Improving a minibinder against a DUF5611 protein

The target is a DUF5611 domain-containing protein from Archaea.

Target sequence: MVEYDVKKGWLKNIEGDLLEKMMKEIFGNVSKKGGALVSSYGVLETITVKLVGKDKLDVVTANKDGAMSDADILDSKRTLNKFVERATGFDTKARMKRAQAKAKEGKL

Starting binder sequence: SFKKPSTVEEFKDEIRKLMLMDEEEGFLVLTKNLKEFLKFVNDNLSEKQKKEIYEKLSKAYKIKEAIYEVLGDILKILN

This is the structural model for those sequences.
Amino acid sequence: MVEYDVKKGWLKNIEGDLLEKMMKEIFGNVSKKGGALVSSYGVLETITVKLVGKDKLDVVTANKDGAMSDADILDSKRTLNKFVERATGFDTKARMKRAQAKAKEGKL
Amino acid sequence: SFKKPSTVEEFKDEIRKLMLMDEEEGFLVLTKNLKEFLKFVNDNLSEKQKKEIYEKLSKAYKIKEAIYEVLGDILKILN
Repeated sequence: MVEYDVKKGWLKNIEGDLLEKMMKEIFGNVSKKGGALVSSYGVLETITVKLVGKDKLDVVTANKDGAMSDADILDSKRTLNKFVERATGFDTKARMKRAQAKAKEGKL
Repeated sequence: SFKKPSTVEEFKDEIRKLMLMDEEEGFLVLTKNLKEFLKFVNDNLSEKQKKEIYEKLSKAYKIKEAIYEVLGDILKILN
């Protein structure tokens, strides 16, 4: 599980049913399960997403069983990263920089 | 976690496992096991493959590219 920071002021882009709509647009499917949203895409059997408070996004993934092509793995990871960037407002570089800062401060 | 590989196919499988981890976890696992990763590269791959892989890893070290993109490039080099 990864808990992502949501950029200050970004909540308006994912509140209400907007997060569900975003997951459907990016992954092509979405369903509700016990307070979380679930999609599947490529090699990812489940992508489970939950907005925690107003500033954290919990993401859990589970891989499909069986053989996976390298191209499908990369496409799946790129698509997941695209979702996280759009949902949180932080791109990959910004998220890595924030994680490194937290580790230095002992918050990771 | 990173299982010490003895063949190129096992090495590729470990790379695929790293790519499927979340970005932060994948980065930490690779970093913790970097010595074993590079030992396999140095001991088992052609000079051309070594050079290309070190170039890709240099970019990831500078945090200029996402780790999954660098690992994907390495898989291509191993083909």

All structures and binding effects here are model predictions, so experiments might show something different.

1. The binder change E69->F/L75->M is predicted to diminish binding sharply relative to the starting design, which remains the baseline. In binder helix 4, E69 forms a salt bridge with target R78, and L75 rests against target D70. Phenylalanine cannot keep that charge pair, a possible cause, but the variant has no reliable placement on the target, so its new contacts are unknown.

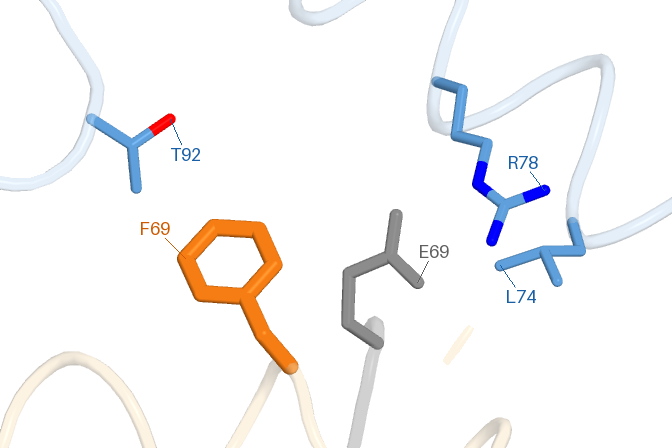
E69->F laid onto the baseline pose near target L74, R78 and T92, with the old side chain gray, the new one orange and target residues blue. Each close-up shows one of several predicted models, with close polar atoms joined by dashes; the text goes by what most predictions agree on, which may be fewer bonds.

2. R16->Y/M19->F scores far below the baseline. In binder helix 1, R16 pairs with target D70 and touches I73, while M19 lies against target I73 and L74. The variant does not dock convincingly, perhaps because it loses a positive charge and replaces flexible chains with rigid rings.

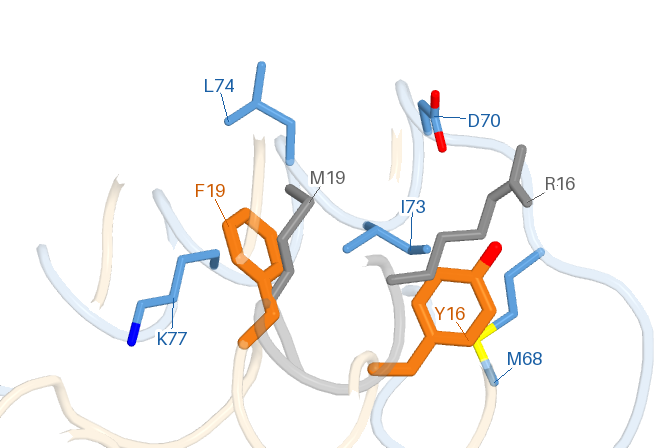
R16->Y/M19->F beside target D70, I73 and L74.

3. D22->F is expected to hurt badly. The original aspartate, in the loop after binder helix 1, contacts target V2, and no dependable complex emerges with phenylalanine. This change comes alone, suggesting that the site suits a small polar group better than a bulky hydrophobic ring.

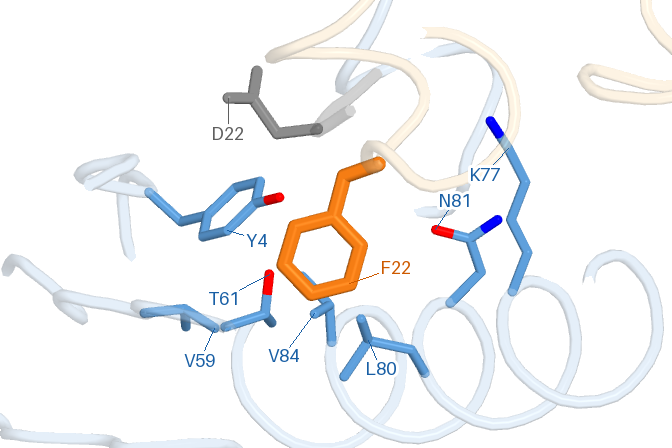
D22->F among target Y4, T61, K77 and N81.

4. For R16->P/F27->R, the predicted effect is strongly negative. Proline gives up the salt bridge to target D70 and may distort binder helix 1. In helix 2, arginine brings a charge where binder F27 meets the nonpolar target M96. Either could explain why the binding arrangement becomes uncertain.

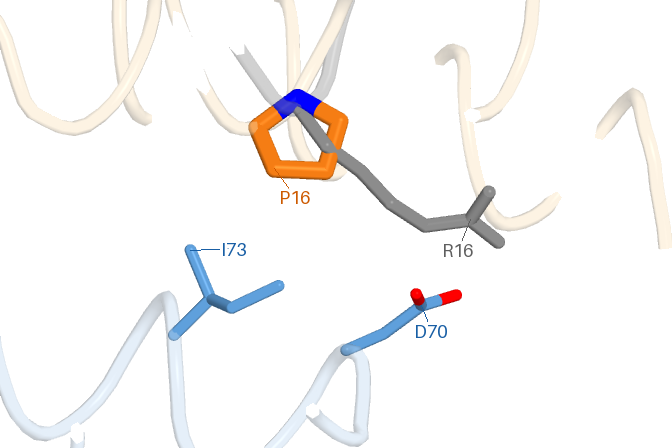
R16->P next to target D70 and I73.

5. L20->D/I63->V is expected to reduce affinity greatly. Binder L20, in helix 1, sits against target N63 and I73, whereas binder loop residue I63 only grazes target K93 and Q100. Placing an acid beside a hydrophobic isoleucine is plausibly costly, though the new interface is unresolved and the changes cannot be separated.

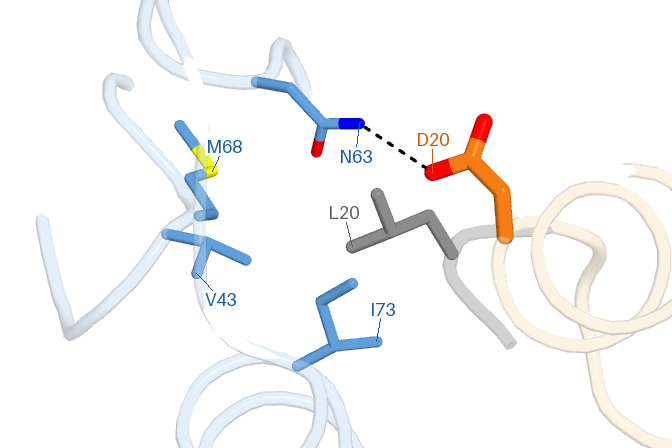
L20->D with target V43, N63, M68 and I73.

6. With M19->E/M21->Y, the design scores far below the baseline. Binder M19 covers target I73 and L74, a greasy surface that probably suits glutamate poorly. Binder loop residue M21 hydrogen-bonds to target K77 through its backbone, which tyrosine could also do, but the variant's position is too doubtful to tell.

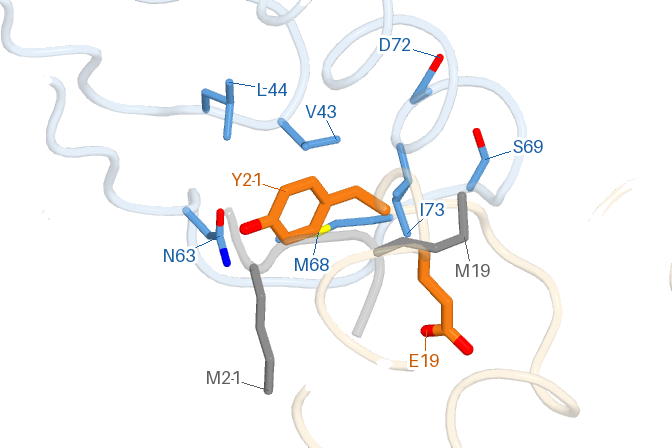
M19->E/M21->Y laid onto the baseline pose near target V43, N63, M68 and I73.

7. M19->K/D22->W is predicted to diminish binding severely. A charged group again replaces the methionine facing target I73 and L74, and a large ring replaces the aspartate beside target V2. No trustworthy pose results, echoing round 3, although either change could be responsible.

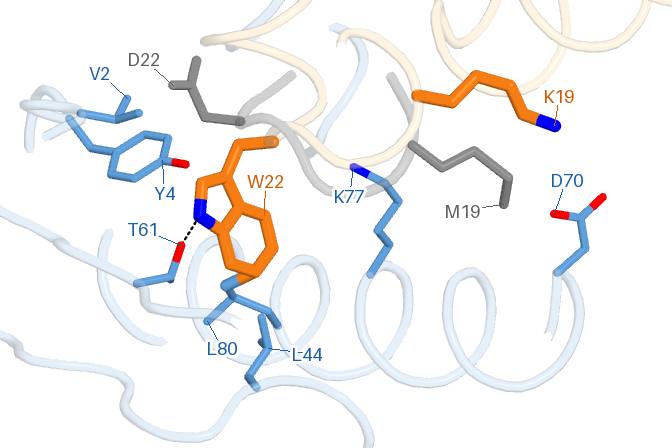
M19->K/D22->W with target V2, Y4, T61, D70 and K77.

8. The predicted effect of M19->D/Y68->E is heavily negative. Y68, in binder helix 4, spreads across target L74, K77, R78 and N81, and hydrogen-bonds to N81. Putting acids here and at binder position 19 probably strips nonpolar cover from this target helix, though the new contacts cannot be assigned.

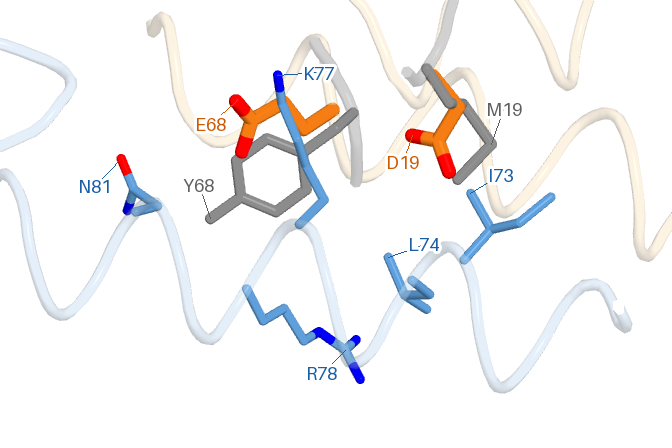
M19->D/Y68->E laid onto the baseline pose along target I73, L74, K77, R78 and N81.

9. L20->K/E24->D is expected to hurt considerably. Lysine adds a charge where binder L20 meets target N63 and I73. Aspartate keeps the charge of binder E24, which touches target A99 from helix 2, but shortens its reach. The complex becomes uncertain, and either mismatch might contribute.

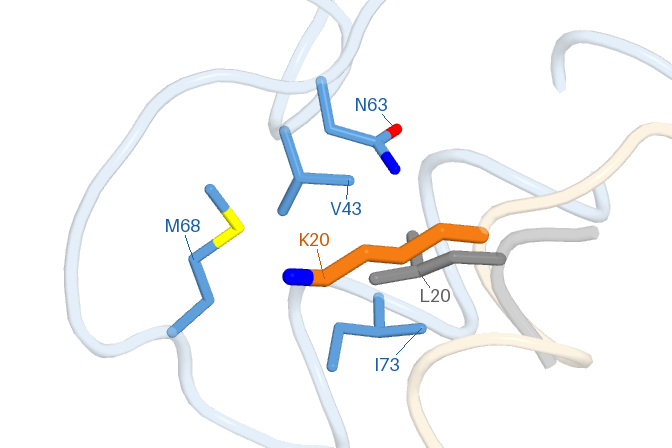
L20->K facing target V43, N63, M68 and I73.

10. A66->S is predicted to boost binding greatly, and it enters the baseline. This binder loop position touches target T92 both before and after. Elsewhere, binder Y61 gains a backbone hydrogen bond to target Q100, binder I63 settles against target K93 and M96, and binder Y68 loses its hydrogen bond to target N81. Serine may therefore act indirectly, by favoring a loop shape that brings its neighbors closer to the target.

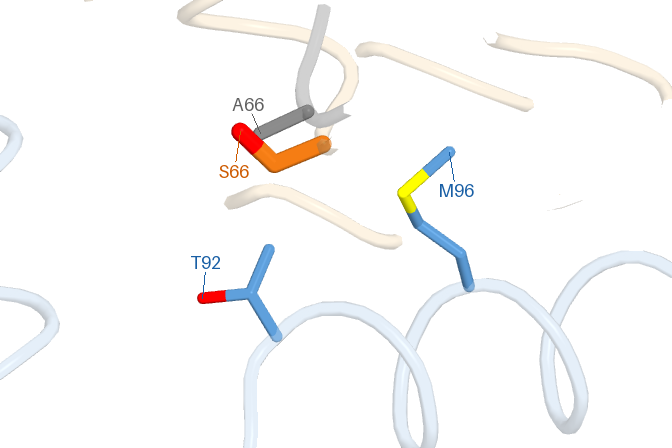
A66->S beside target T92 and M96.

11. M19->A/F27->D scores far below the new baseline. Alanine offers little to reach target I73 and L74, and aspartate replaces a ring that now lies against target M96 and Q100. Lost hydrophobic contact is a reasonable explanation, but there is no credible pose to confirm it.

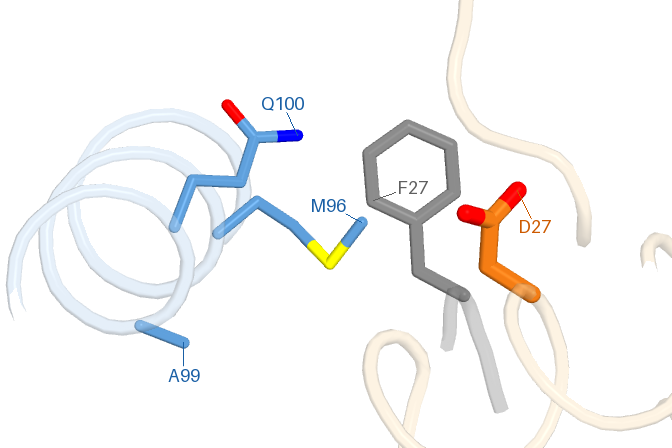
F27->D near target M96, A99 and Q100.

12. R16->K/E65->R is expected to reduce affinity steeply. Binder R16 contacts target D70 and I73, and lysine keeps its charge but lacks its broad hydrogen-bonding tip. Binder loop residue E65 just brushes target K93 and M96, so reversing its charge could repel K93. Both ideas are tentative, since the variant cannot be placed reliably.

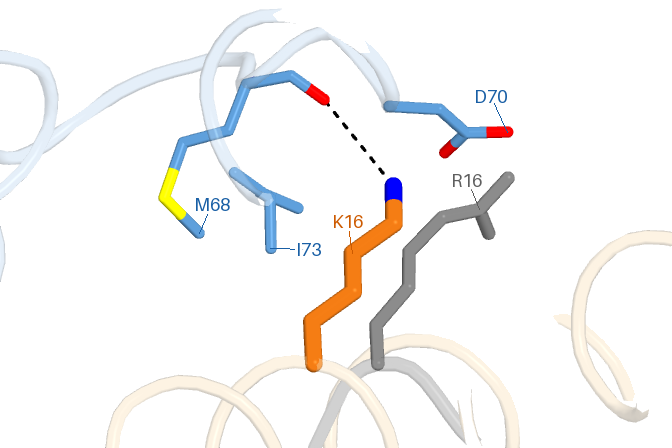
R16->K with target M68, D70 and I73.

13. G26->A/I63->G is expected to help, and both changes join S66 in the baseline. Binder position 26, in helix 2, has no lasting target contact with either residue. Binder I63 leans on target K93, M96, K97 and Q100, while glycine only skims target T92, K93 and M96. Elsewhere, binder D22 gains a hydrogen bond to target T61, binder E23 gains a salt bridge to target R95, and binder R16 leaves target I73. A more flexible loop or a steadier helix might permit this adjustment.

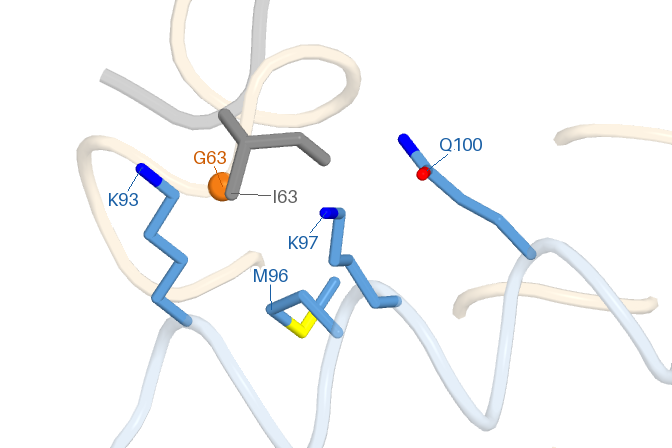
I63->G beside target K93, M96, K97 and Q100.

14. E24->M/E69->Y has a strongly negative predicted effect. In the baseline, binder E24 touches target V2 and pairs with target K102, while binder E69 pairs with target R78. Neutral replacements can form neither salt bridge, which may be why no clear binding mode remains.

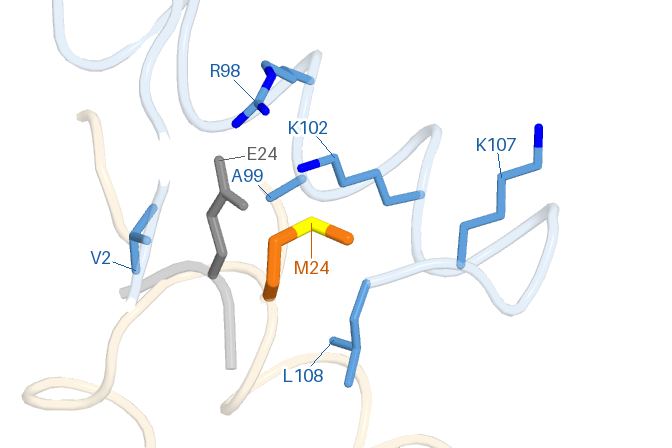
E24->M laid onto the baseline pose near target V2, A99, K102 and L108.

15. M19->G/L28->V scores far below the baseline. Glycine exchanges methionine's contacts with target I73 and L74 for a backbone hydrogen bond to target K77. In binder helix 2, L28 reaches target K102, A103 and L108, but valine keeps only L108. The binder shifts: its D22 gains bonds to target Y4 and R95, and its E23 meets target T92, while its R16 loses the salt bridge to target D70 and its L20 loses contacts with target N63 and M68. The new polar bonds apparently cannot make up for these losses.

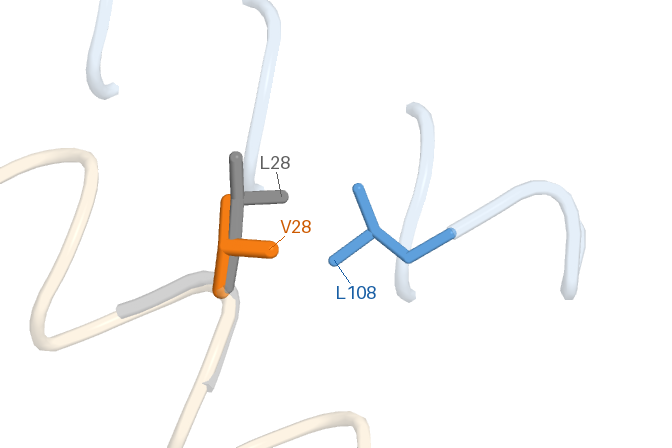
L28->V beside target L108, with the old binder laid onto the new pose.

16. E23->I/L75->F is predicted to diminish binding drastically. Binder E23, in helix 2, hydrogen-bonds to target N81, pairs with target R95 and touches target M96. Isoleucine can supply neither polar interaction, and a ring in place of binder L75 might crowd target D70. The variant's own contacts remain undetermined.

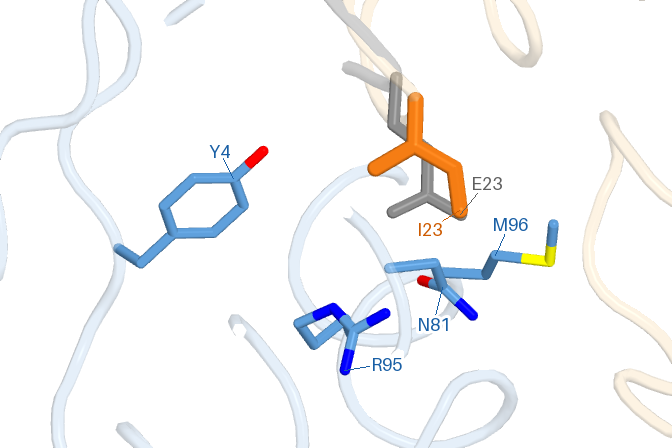
E23->I among target Y4, N81, R95 and M96.

17. F11->L/F27->L is expected to enhance affinity, and both changes are kept. Binder position 11, in helix 1, makes no persistent target contact before or after. Binder L27 meets target M96, A99 and Q100 as phenylalanine does, so a ring seems unnecessary. Binder R16 now also nestles against target D70, binder E23 hydrogen-bonds to target Y4, and binder E24 reaches target L108. Slimmer side chains may let the helices settle, but neither change can be credited alone.

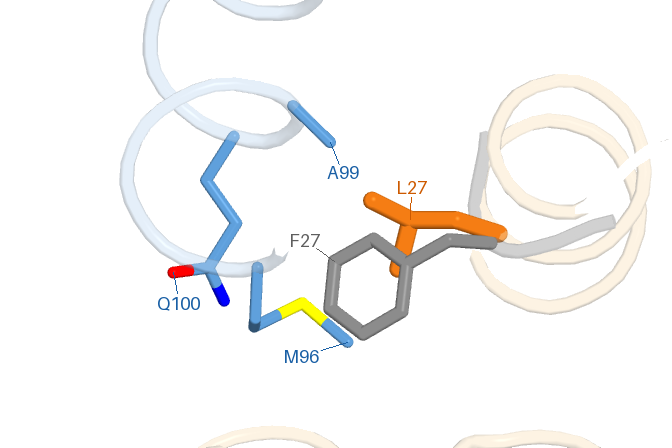
F27->L against target M96, A99 and Q100.

The best design carries F11->L/G26->A/F27->L/I63->G/A66->S. It scores far above the starting design, and its interface is predicted with confidence.

Final binder sequence: SFKKPSTVEELKDEIRKLMLMDEEEALLVLTKNLKEFLKFVNDNLSEKQKKEIYEKLSKAYKGKESIYEVLGDILKILN

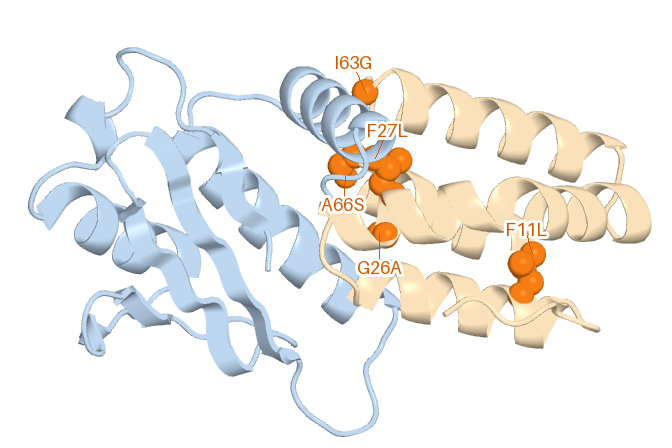
The whole final complex, with the target pale blue, the binder pale orange and side chains that differ from the start as orange spheres.

The predictions favor a binder that lays nonpolar side chains on two helical stretches of the target. Binder M19 and L20 cover the patch around target I73 and L74, with binder Y68 nearby on target K77 and N81. Binder L27 covers target M96, A99 and Q100, and binder L28 extends the contact to target L108.

Around these patches, they favor matched charges: binder R16, E23, E24 and E69 pair with target D70, R95, K102 and R78, respectively. Binder position 22 appears to need a small polar side chain, its aspartate hydrogen-bonding to target T61 and the backbone of target M1. In the binder loop before helix 4, the favored residues are serine at 66 and, less certainly, glycine at 63, whose backbone bonds to that of target K93.

The predictions argue against bulky rings at binder position 22, charges at 19, 20 or 27, trimming M19, and replacing the salt-bridging residues. Only the warning about position 22 is backed by a change made alone, and the others are inferred from paired changes.